# Designing a minibinder for the Companilactobacillus minor capsid protein

The target is the minor capsid protein from Companilactobacillus.

Target sequence: MINLISPQRDMVTSAIKTIETIADDIPIFDSSESDSNGYPQIIISTGSTGDSQRAKNEQRSSYTLYVDYFDTVDNDHGLMMDTCFSIREYLKYLRLSSYNCSSVAFNQVEVIDNSTDQSLRHVTITMDYNITEKSFI

Starting binder: MSLAERAHHLVGQIKADPSARNEPAVAELEELLVILERSDDLYDRRMVRLVRRAIRDYAVARALGLHN

Computed backbone of the complex, before any changes:
Amino acid sequence: MINLISPQRDMVTSAIKTIETIADDIPIFDSSESDSNGYPQIIISTGSTGDSQRAKNEQRSSYTLYVDYFDTVDNDHGLMMDTCFSIREYLKYLRLSSYNCSSVAFNQVEVIDNSTDQSLRHVTITMDYNITEKSFI
Amino acid sequence: MSLAERAHHLVGQIKADPSARNEPAVAELEELLVILERSDDLYDRRMVRLVRRAIRDYAVARALGLHN
Repeated sequence: MINLISPQRDMVTSAIKTIETIADDIPIFDSSESDSNGYPQIIISTGSTGDSQRAKNEQRSSYTLYVDYFDTVDNDHGLMMDTCFSIREYLKYLRLSSYNCSSVAFNQVEVIDNSTDQSLRHVTITMDYNITEKSFI
Repeated sequence: MSLAERAHHLVGQIKADPSARNEPAVAELEELLVILERSDDLYDRRMVRLVRRAIRDYAVARALGLHN
């Protein structure tokens, strides 16, 4: 086995692939690409919340996935809400390519951003996962 | 509304209704592609891919008589 990717990279890649099947008409970016100016758009990023060990032969770590969905207030809010619901439901069962993961919790927040001359709806979906790595020790 | 955002709107339109009444929307998308393909903007480049896919899917649906 020579192909080892980080849990965070696996999460971003797998989440983008999942969301592309749901929102196949919306550009999706990772956080390194987040300076694009078009709407709607979806930005995927990660953070980690800490390590925990649940069994002697396994290591478990907590990771957070962020999905930021931006759109103008002129666009169909109902469609945006339905899309976010679908994204959230599919991400509950996110499958990683190199790790086992299980969803622990989610949160969704919507705000209206009037800070520019274009009013935006901004939904943040936060997904918390436990990711299991096998230990040989 | 930017040209890429207009393209997004039209993509949604032809996906929702692949009938012949949306041939003008497809024609407008083809015109938008000419402009968007020349852009250095990352959003525009990503939208080009989505537009091409949507046009292909529309053509397939039309050829096979698939309507939603």

All structures and binding outcomes here are computer predictions, and none has been measured in an experiment.

## 1. H8R

What happens when H8R puts arginine in the binder's first helix? Predicted affinity falls, so the starting design remains the parent, the best design so far and the basis of the next trial. H8 rests against target D25 and P40 and hydrogen-bonds to the D25 backbone. The arginine variant cannot be placed confidently, suggesting that a compact ring fits better.

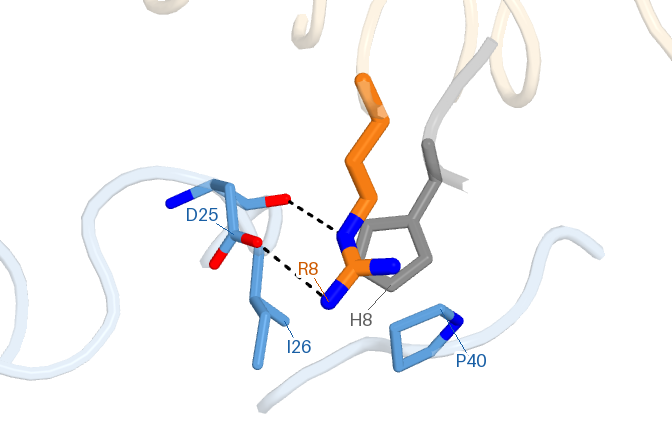
H8R near target D25, I26 and P40, with the old side chain gray, the new one orange and target residues blue. The close-ups each come from a single predicted structure, whose polar contacts are dashed; the description keeps to bonds found in a majority of the models.

## 2. V48A

Does trimming a side chain in the binder's third helix, V48A, matter? The calculation favors it, and it becomes the parent. Neither residue touches the target consistently, and binder E5 loses its hydrogen bond to the backbone of target Y39, so the contacts do not explain the gain.

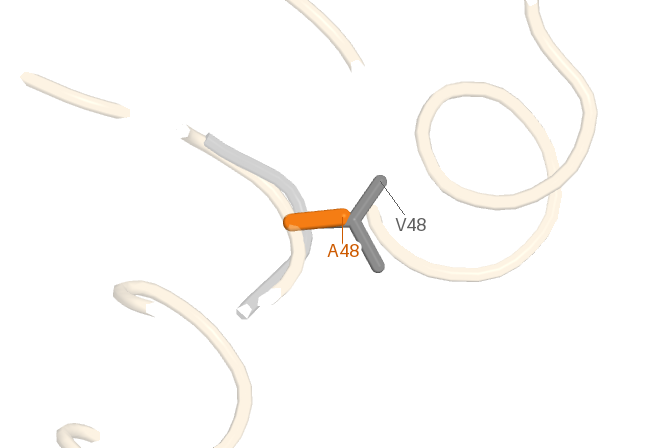
V48A, with no target residue close enough to draw.

## 3. K15Y

How does K15Y, an aromatic mutation in helix 1, fare? Predicted binding is far weaker. Binder K15 forms a salt bridge with target D24, which uncharged tyrosine cannot reproduce, and no reliable binding arrangement emerges.

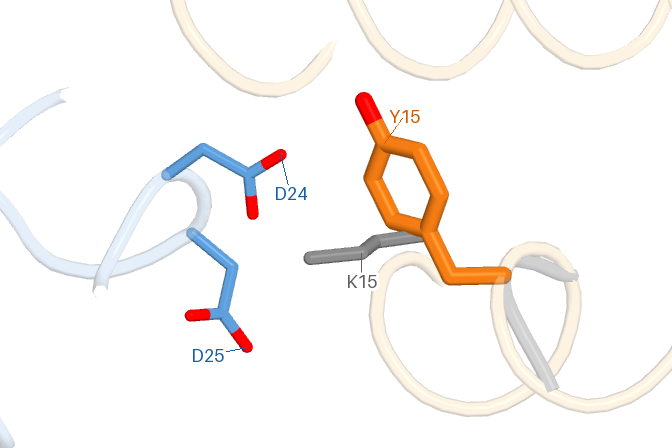
K15Y overlaid on the parent's pose, near target D24 and D25.

## 4. R46K

What about exchanging positive residues in helix 3 with R46K? Predicted affinity rises, and the mutation is carried forward. Like arginine, lysine lies against target P27 and F29, hydrogen-bonds to the I28 backbone and forms a salt bridge with E33. It also nestles against I28, perhaps because its slimmer tip allows a closer fit.

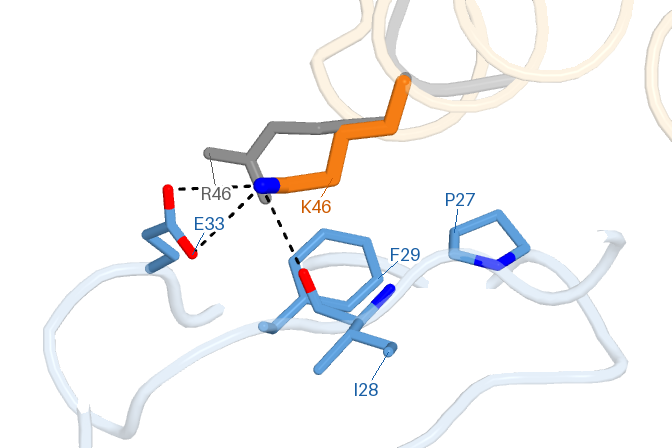
R46K beside target P27, I28, F29 and E33.

## 5. Y43I

Can isoleucine replace a tyrosine in helix 3, as in Y43I? The variant scores far below the parent. Binder Y43 spreads across target P27, F29, S36, G38, Y39 and P40, and hydrogen-bonds to the backbone of Y39 and P40. Isoleucine has neither the broad ring nor the hydroxyl, and the binder's placement becomes uncertain.

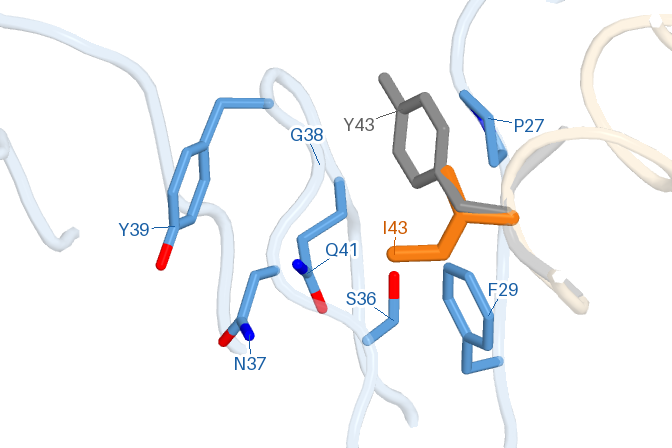
Y43I on the parent's pose, near target P27, F29, G38 and Y39.

## 6. Y43V

How does a smaller replacement, Y43V, compare with the parent? It is strongly disfavored by the calculation, with no dependable pose. Valine is probably too short to span the surface between target F29 and Y39, and its side chain cannot form hydrogen bonds.

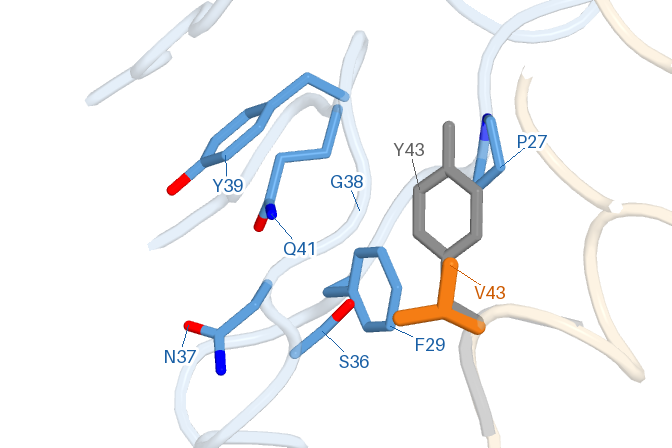
Y43V on the parent's pose, with target P27, F29, S36 and Y39.

## 7. Y43R

And a long, charged side chain, Y43R? Predicted affinity falls sharply, and the binder finds no convincing position. Arginine offers reach and hydrogen-bond donors, so these alone seem insufficient. Together, the replacements suggest a need for tyrosine's particular shape and chemistry.

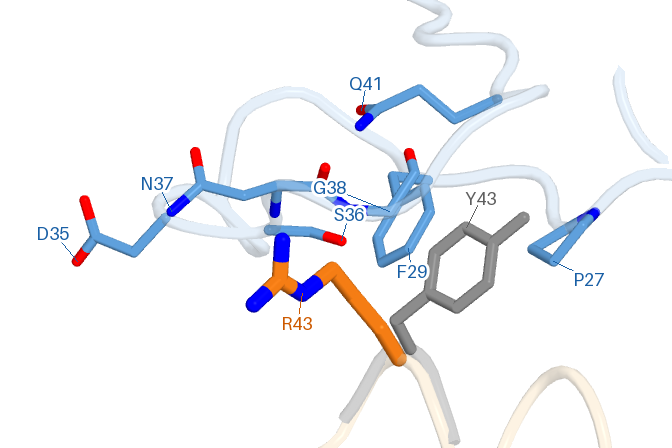
Y43R on the parent's pose, near target P27, F29, D35 and S36.

## 8. K15N

What does a small polar residue do in helix 1, as in K15N? The variant is far inferior by the score and cannot be placed reliably. Asparagine, like tyrosine, lacks the charge to pair with target D24, which points to that salt bridge as an important anchor.

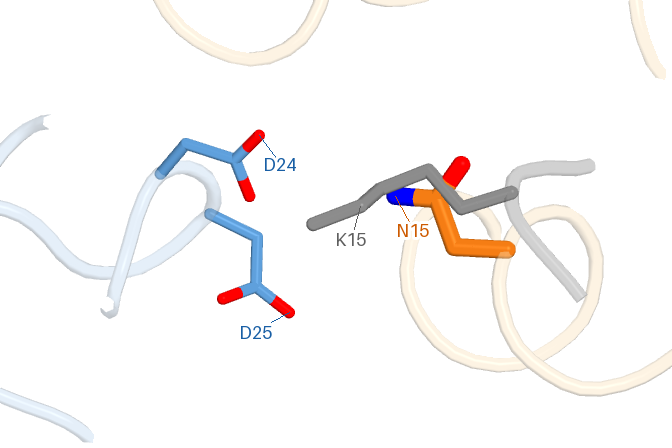
K15N overlaid on the parent's pose, beside target D24 and D25.

## 9. E5D

Does shortening an acidic side chain in helix 1, E5D, make a difference? Predicted binding is weaker, so E5 stays. In this parent, E5 only grazes target Y39, and aspartate does the same, leaving the decline unexplained by contacts.

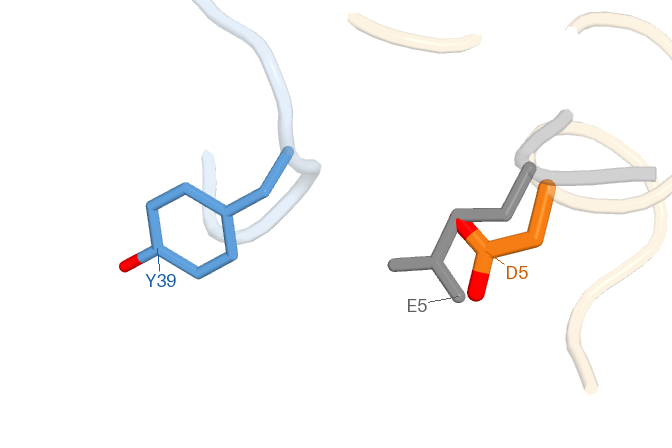
E5D beside target Y39.

## 10. R49H

What follows from R49H in helix 3? Predicted affinity is essentially unchanged, and the parent keeps R49. Neither side chain makes lasting contact with the target, consistent with a position that contributes little to the interface.

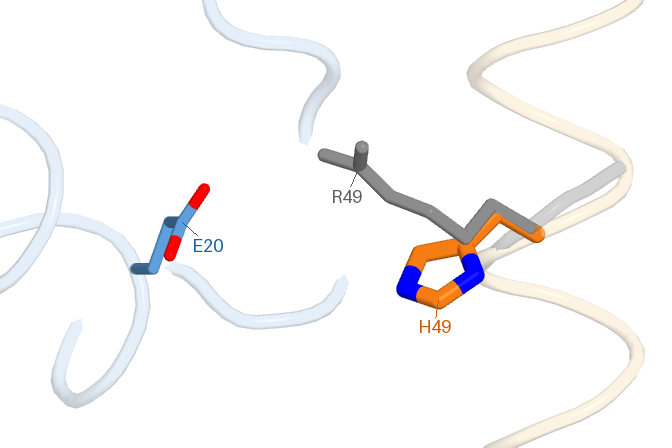
R49H, with target E20 nearby.

## 11. L42R

How does adding charge to helix 3 with L42R turn out? It scores below the parent. Arginine keeps leucine's contacts with target F29 and E33 and adds a hydrogen bond to the E33 backbone, while binder Y43 gains contact with target N37. These additions do not account for the decline, though confining a flexible, charged side chain may cost more than they return.

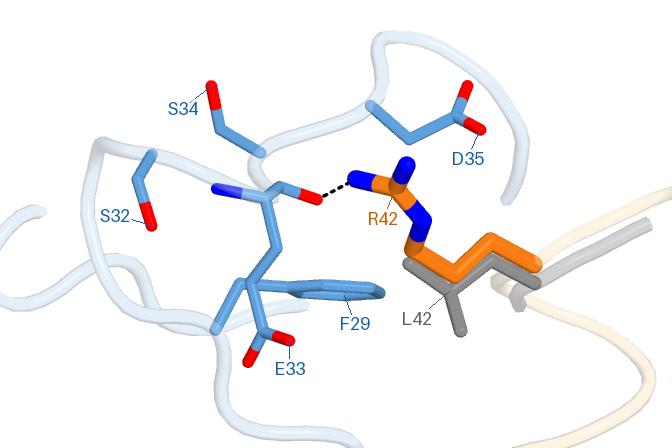
L42R near target F29, S32, E33, S34 and D35.

## 12. L50I

Does moving a side chain's branch point, L50I, change anything? Predicted binding is stronger, and this variant becomes the parent. From helix 3, both residues lie against target D25, I26 and P27. The unchanged partners offer no explanation, although isoleucine's shape may match this loop more closely.

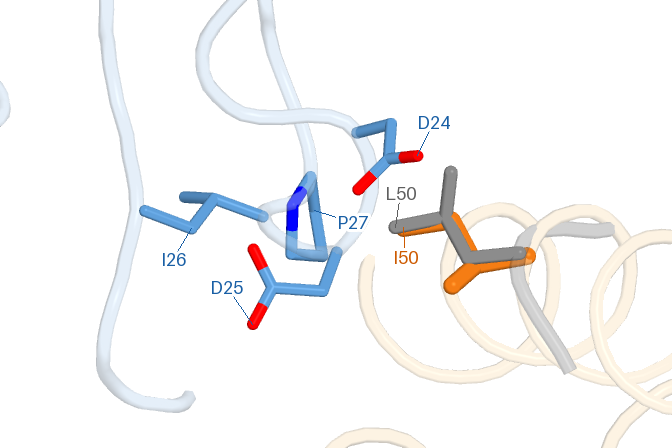
L50I against target D24, D25, I26 and P27.

## 13. I50V

What if I50V removes a carbon from that side chain? The calculation disfavors it, and I50 stays. Valine still touches target D25 and P27 but no longer reaches I26. Binder H8 also loses a hydrogen bond to target D25, binder K46 stops nestling against target I28, and binder D57 comes near the similarly negative target D24. A small loss of bulk apparently shifts the wider interface.

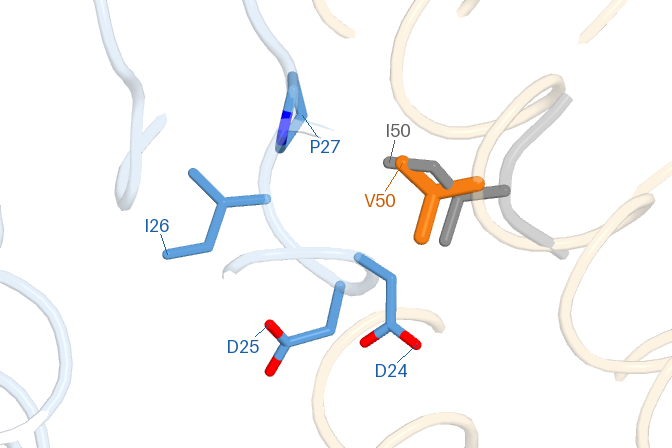
I50V beside target D24, D25, I26 and P27.

## 14. I50R

How does the same position take a larger residue, I50R? Predicted affinity falls steeply, with no trustworthy pose. Target D24 and D25 might seem inviting partners for arginine, but isoleucine also covers the nonpolar I26 and P27. That surface probably calls for a close hydrophobic fit.

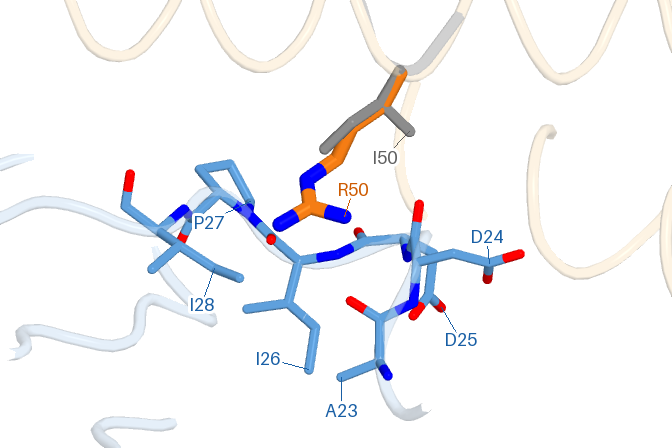
I50R on the parent's pose, along target A23 through I28.

## 15. Y43R

What does Y43R do now that the parent carries I50? It again scores far below the parent and leaves the placement uncertain. Here tyrosine covers target P27, F29, G38, Y39 and P40 and retains its hydrogen bonds to their loop's backbone at Y39 and P40, a role arginine still appears unable to fill.

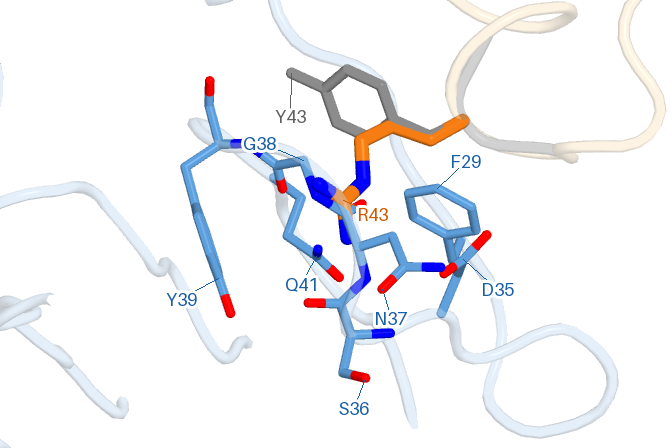
Y43R on the parent's pose, near target F29, D35, G38 and Y39.

## 16. Y43I

And Y43I in this same parent? Predicted binding is much weaker, with no reliable pose. A hydrophobic side chain alone again seems unable to replace tyrosine's packing and hydrogen bonding, though these trials do not separate the ring's contribution from the hydroxyl's.

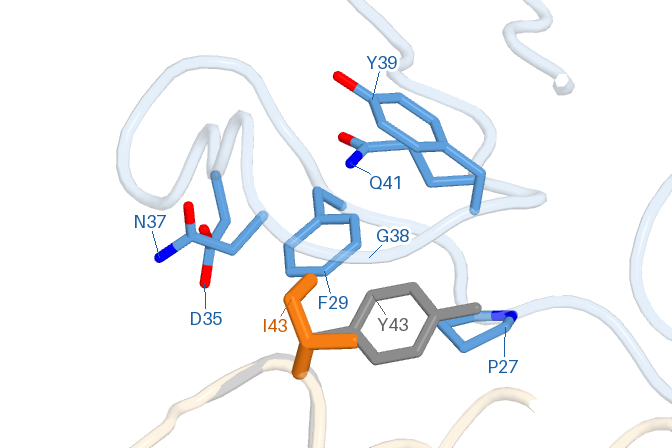
Y43I on the parent's pose, beside target P27, F29, G38 and Y39.

## 17. K46Y

Does an aromatic ring suit another helix 3 position, as in K46Y? The calculation heavily disfavors it and cannot settle on a placement. Tyrosine could in principle rest against target P27 and F29, but it cannot form lysine's salt bridge with E33, and its bulk may obstruct the approach to the I28 backbone.

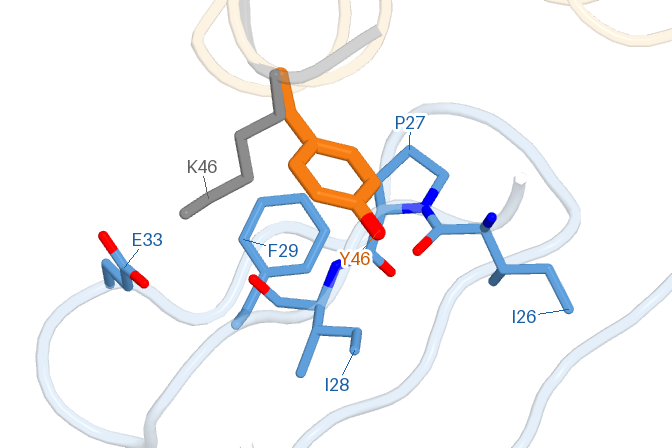
K46Y on the parent's pose, near target P27, I28, F29 and E33.

## 18. G12R

What happens when G12R gives a glycine position in helix 1 a long side chain? The variant is superior by the score and becomes the parent. Glycine has no consistent contact, whereas arginine reaches target D25 and L79 and forms a salt bridge with D25. Binder H8 gives up a hydrogen bond to D25, though it still bonds to that residue's backbone. The new packing and charge pairing probably outweigh the loss, and replacing glycine may also steady the helix.

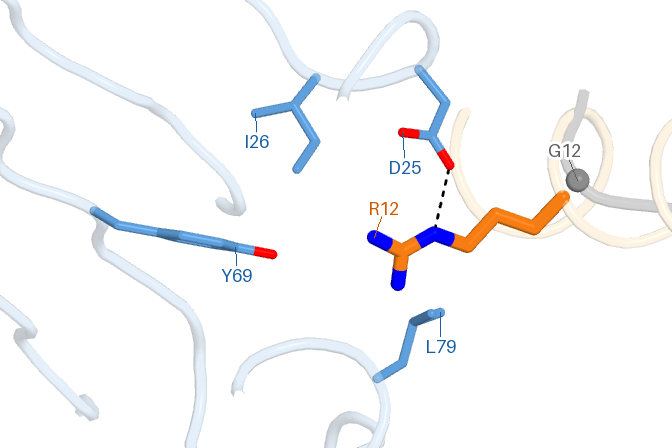
G12R near target D25, I26, Y69 and L79.

## 19. E5Y

How does trading an acid for a ring in helix 1, E5Y, fare? Predicted affinity falls, and the mutation is dropped. In this parent, E5 hydrogen-bonds to the backbone of target Y39. Tyrosine only brushes target Y39, T72, D74 and N75, apparently a poor exchange for that bond.

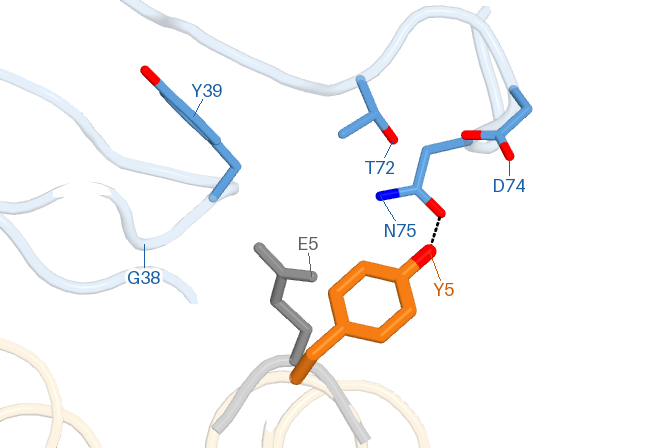
E5Y near target G38, Y39, T72, D74 and N75.

## What this target wants from a binder

The best design carries V48A/R46K/L50I/G12R, scores far above the start and has a confidently predicted interface.

Final binder: MSLAERAHHLVRQIKADPSARNEPAVAELEELLVILERSDDLYDRKMARIVRRAIRDYAVARALGLHN

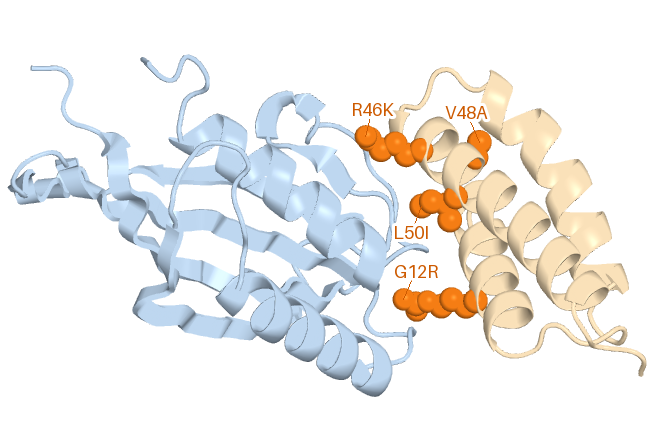
The final complex, with the target pale blue, the binder pale orange and side chains that differ from the start as orange spheres.

On binder helix 3, the predictions favor a close fit around target P27 and F29. Position 43 calls for tyrosine, which combines broad packing with hydrogen bonds to the target's backbone. Position 46 prefers lysine, which reaches target I28 and E33, while 50 prefers isoleucine and 42 prefers leucine over arginine. Binder M47 touches target P27, and binder R53 bonds to the backbone of target D24, though neither is varied here. Away from the contacts, alanine is preferred to valine at 48.

On helix 1, the predictions favor positive charges facing the target's acidic loop, with binder R12 paired to target D25 and binder K15 to target D24. They also favor keeping histidine at 8 and glutamate at 5.

The largest predicted penalties come from replacing binder Y43, removing the charge at 15, or placing tyrosine at 46 or arginine at 50. Extra positive charge is no general remedy, since the calculation favors arginine at 12 but disfavors it at 8, 42, 43 and 50.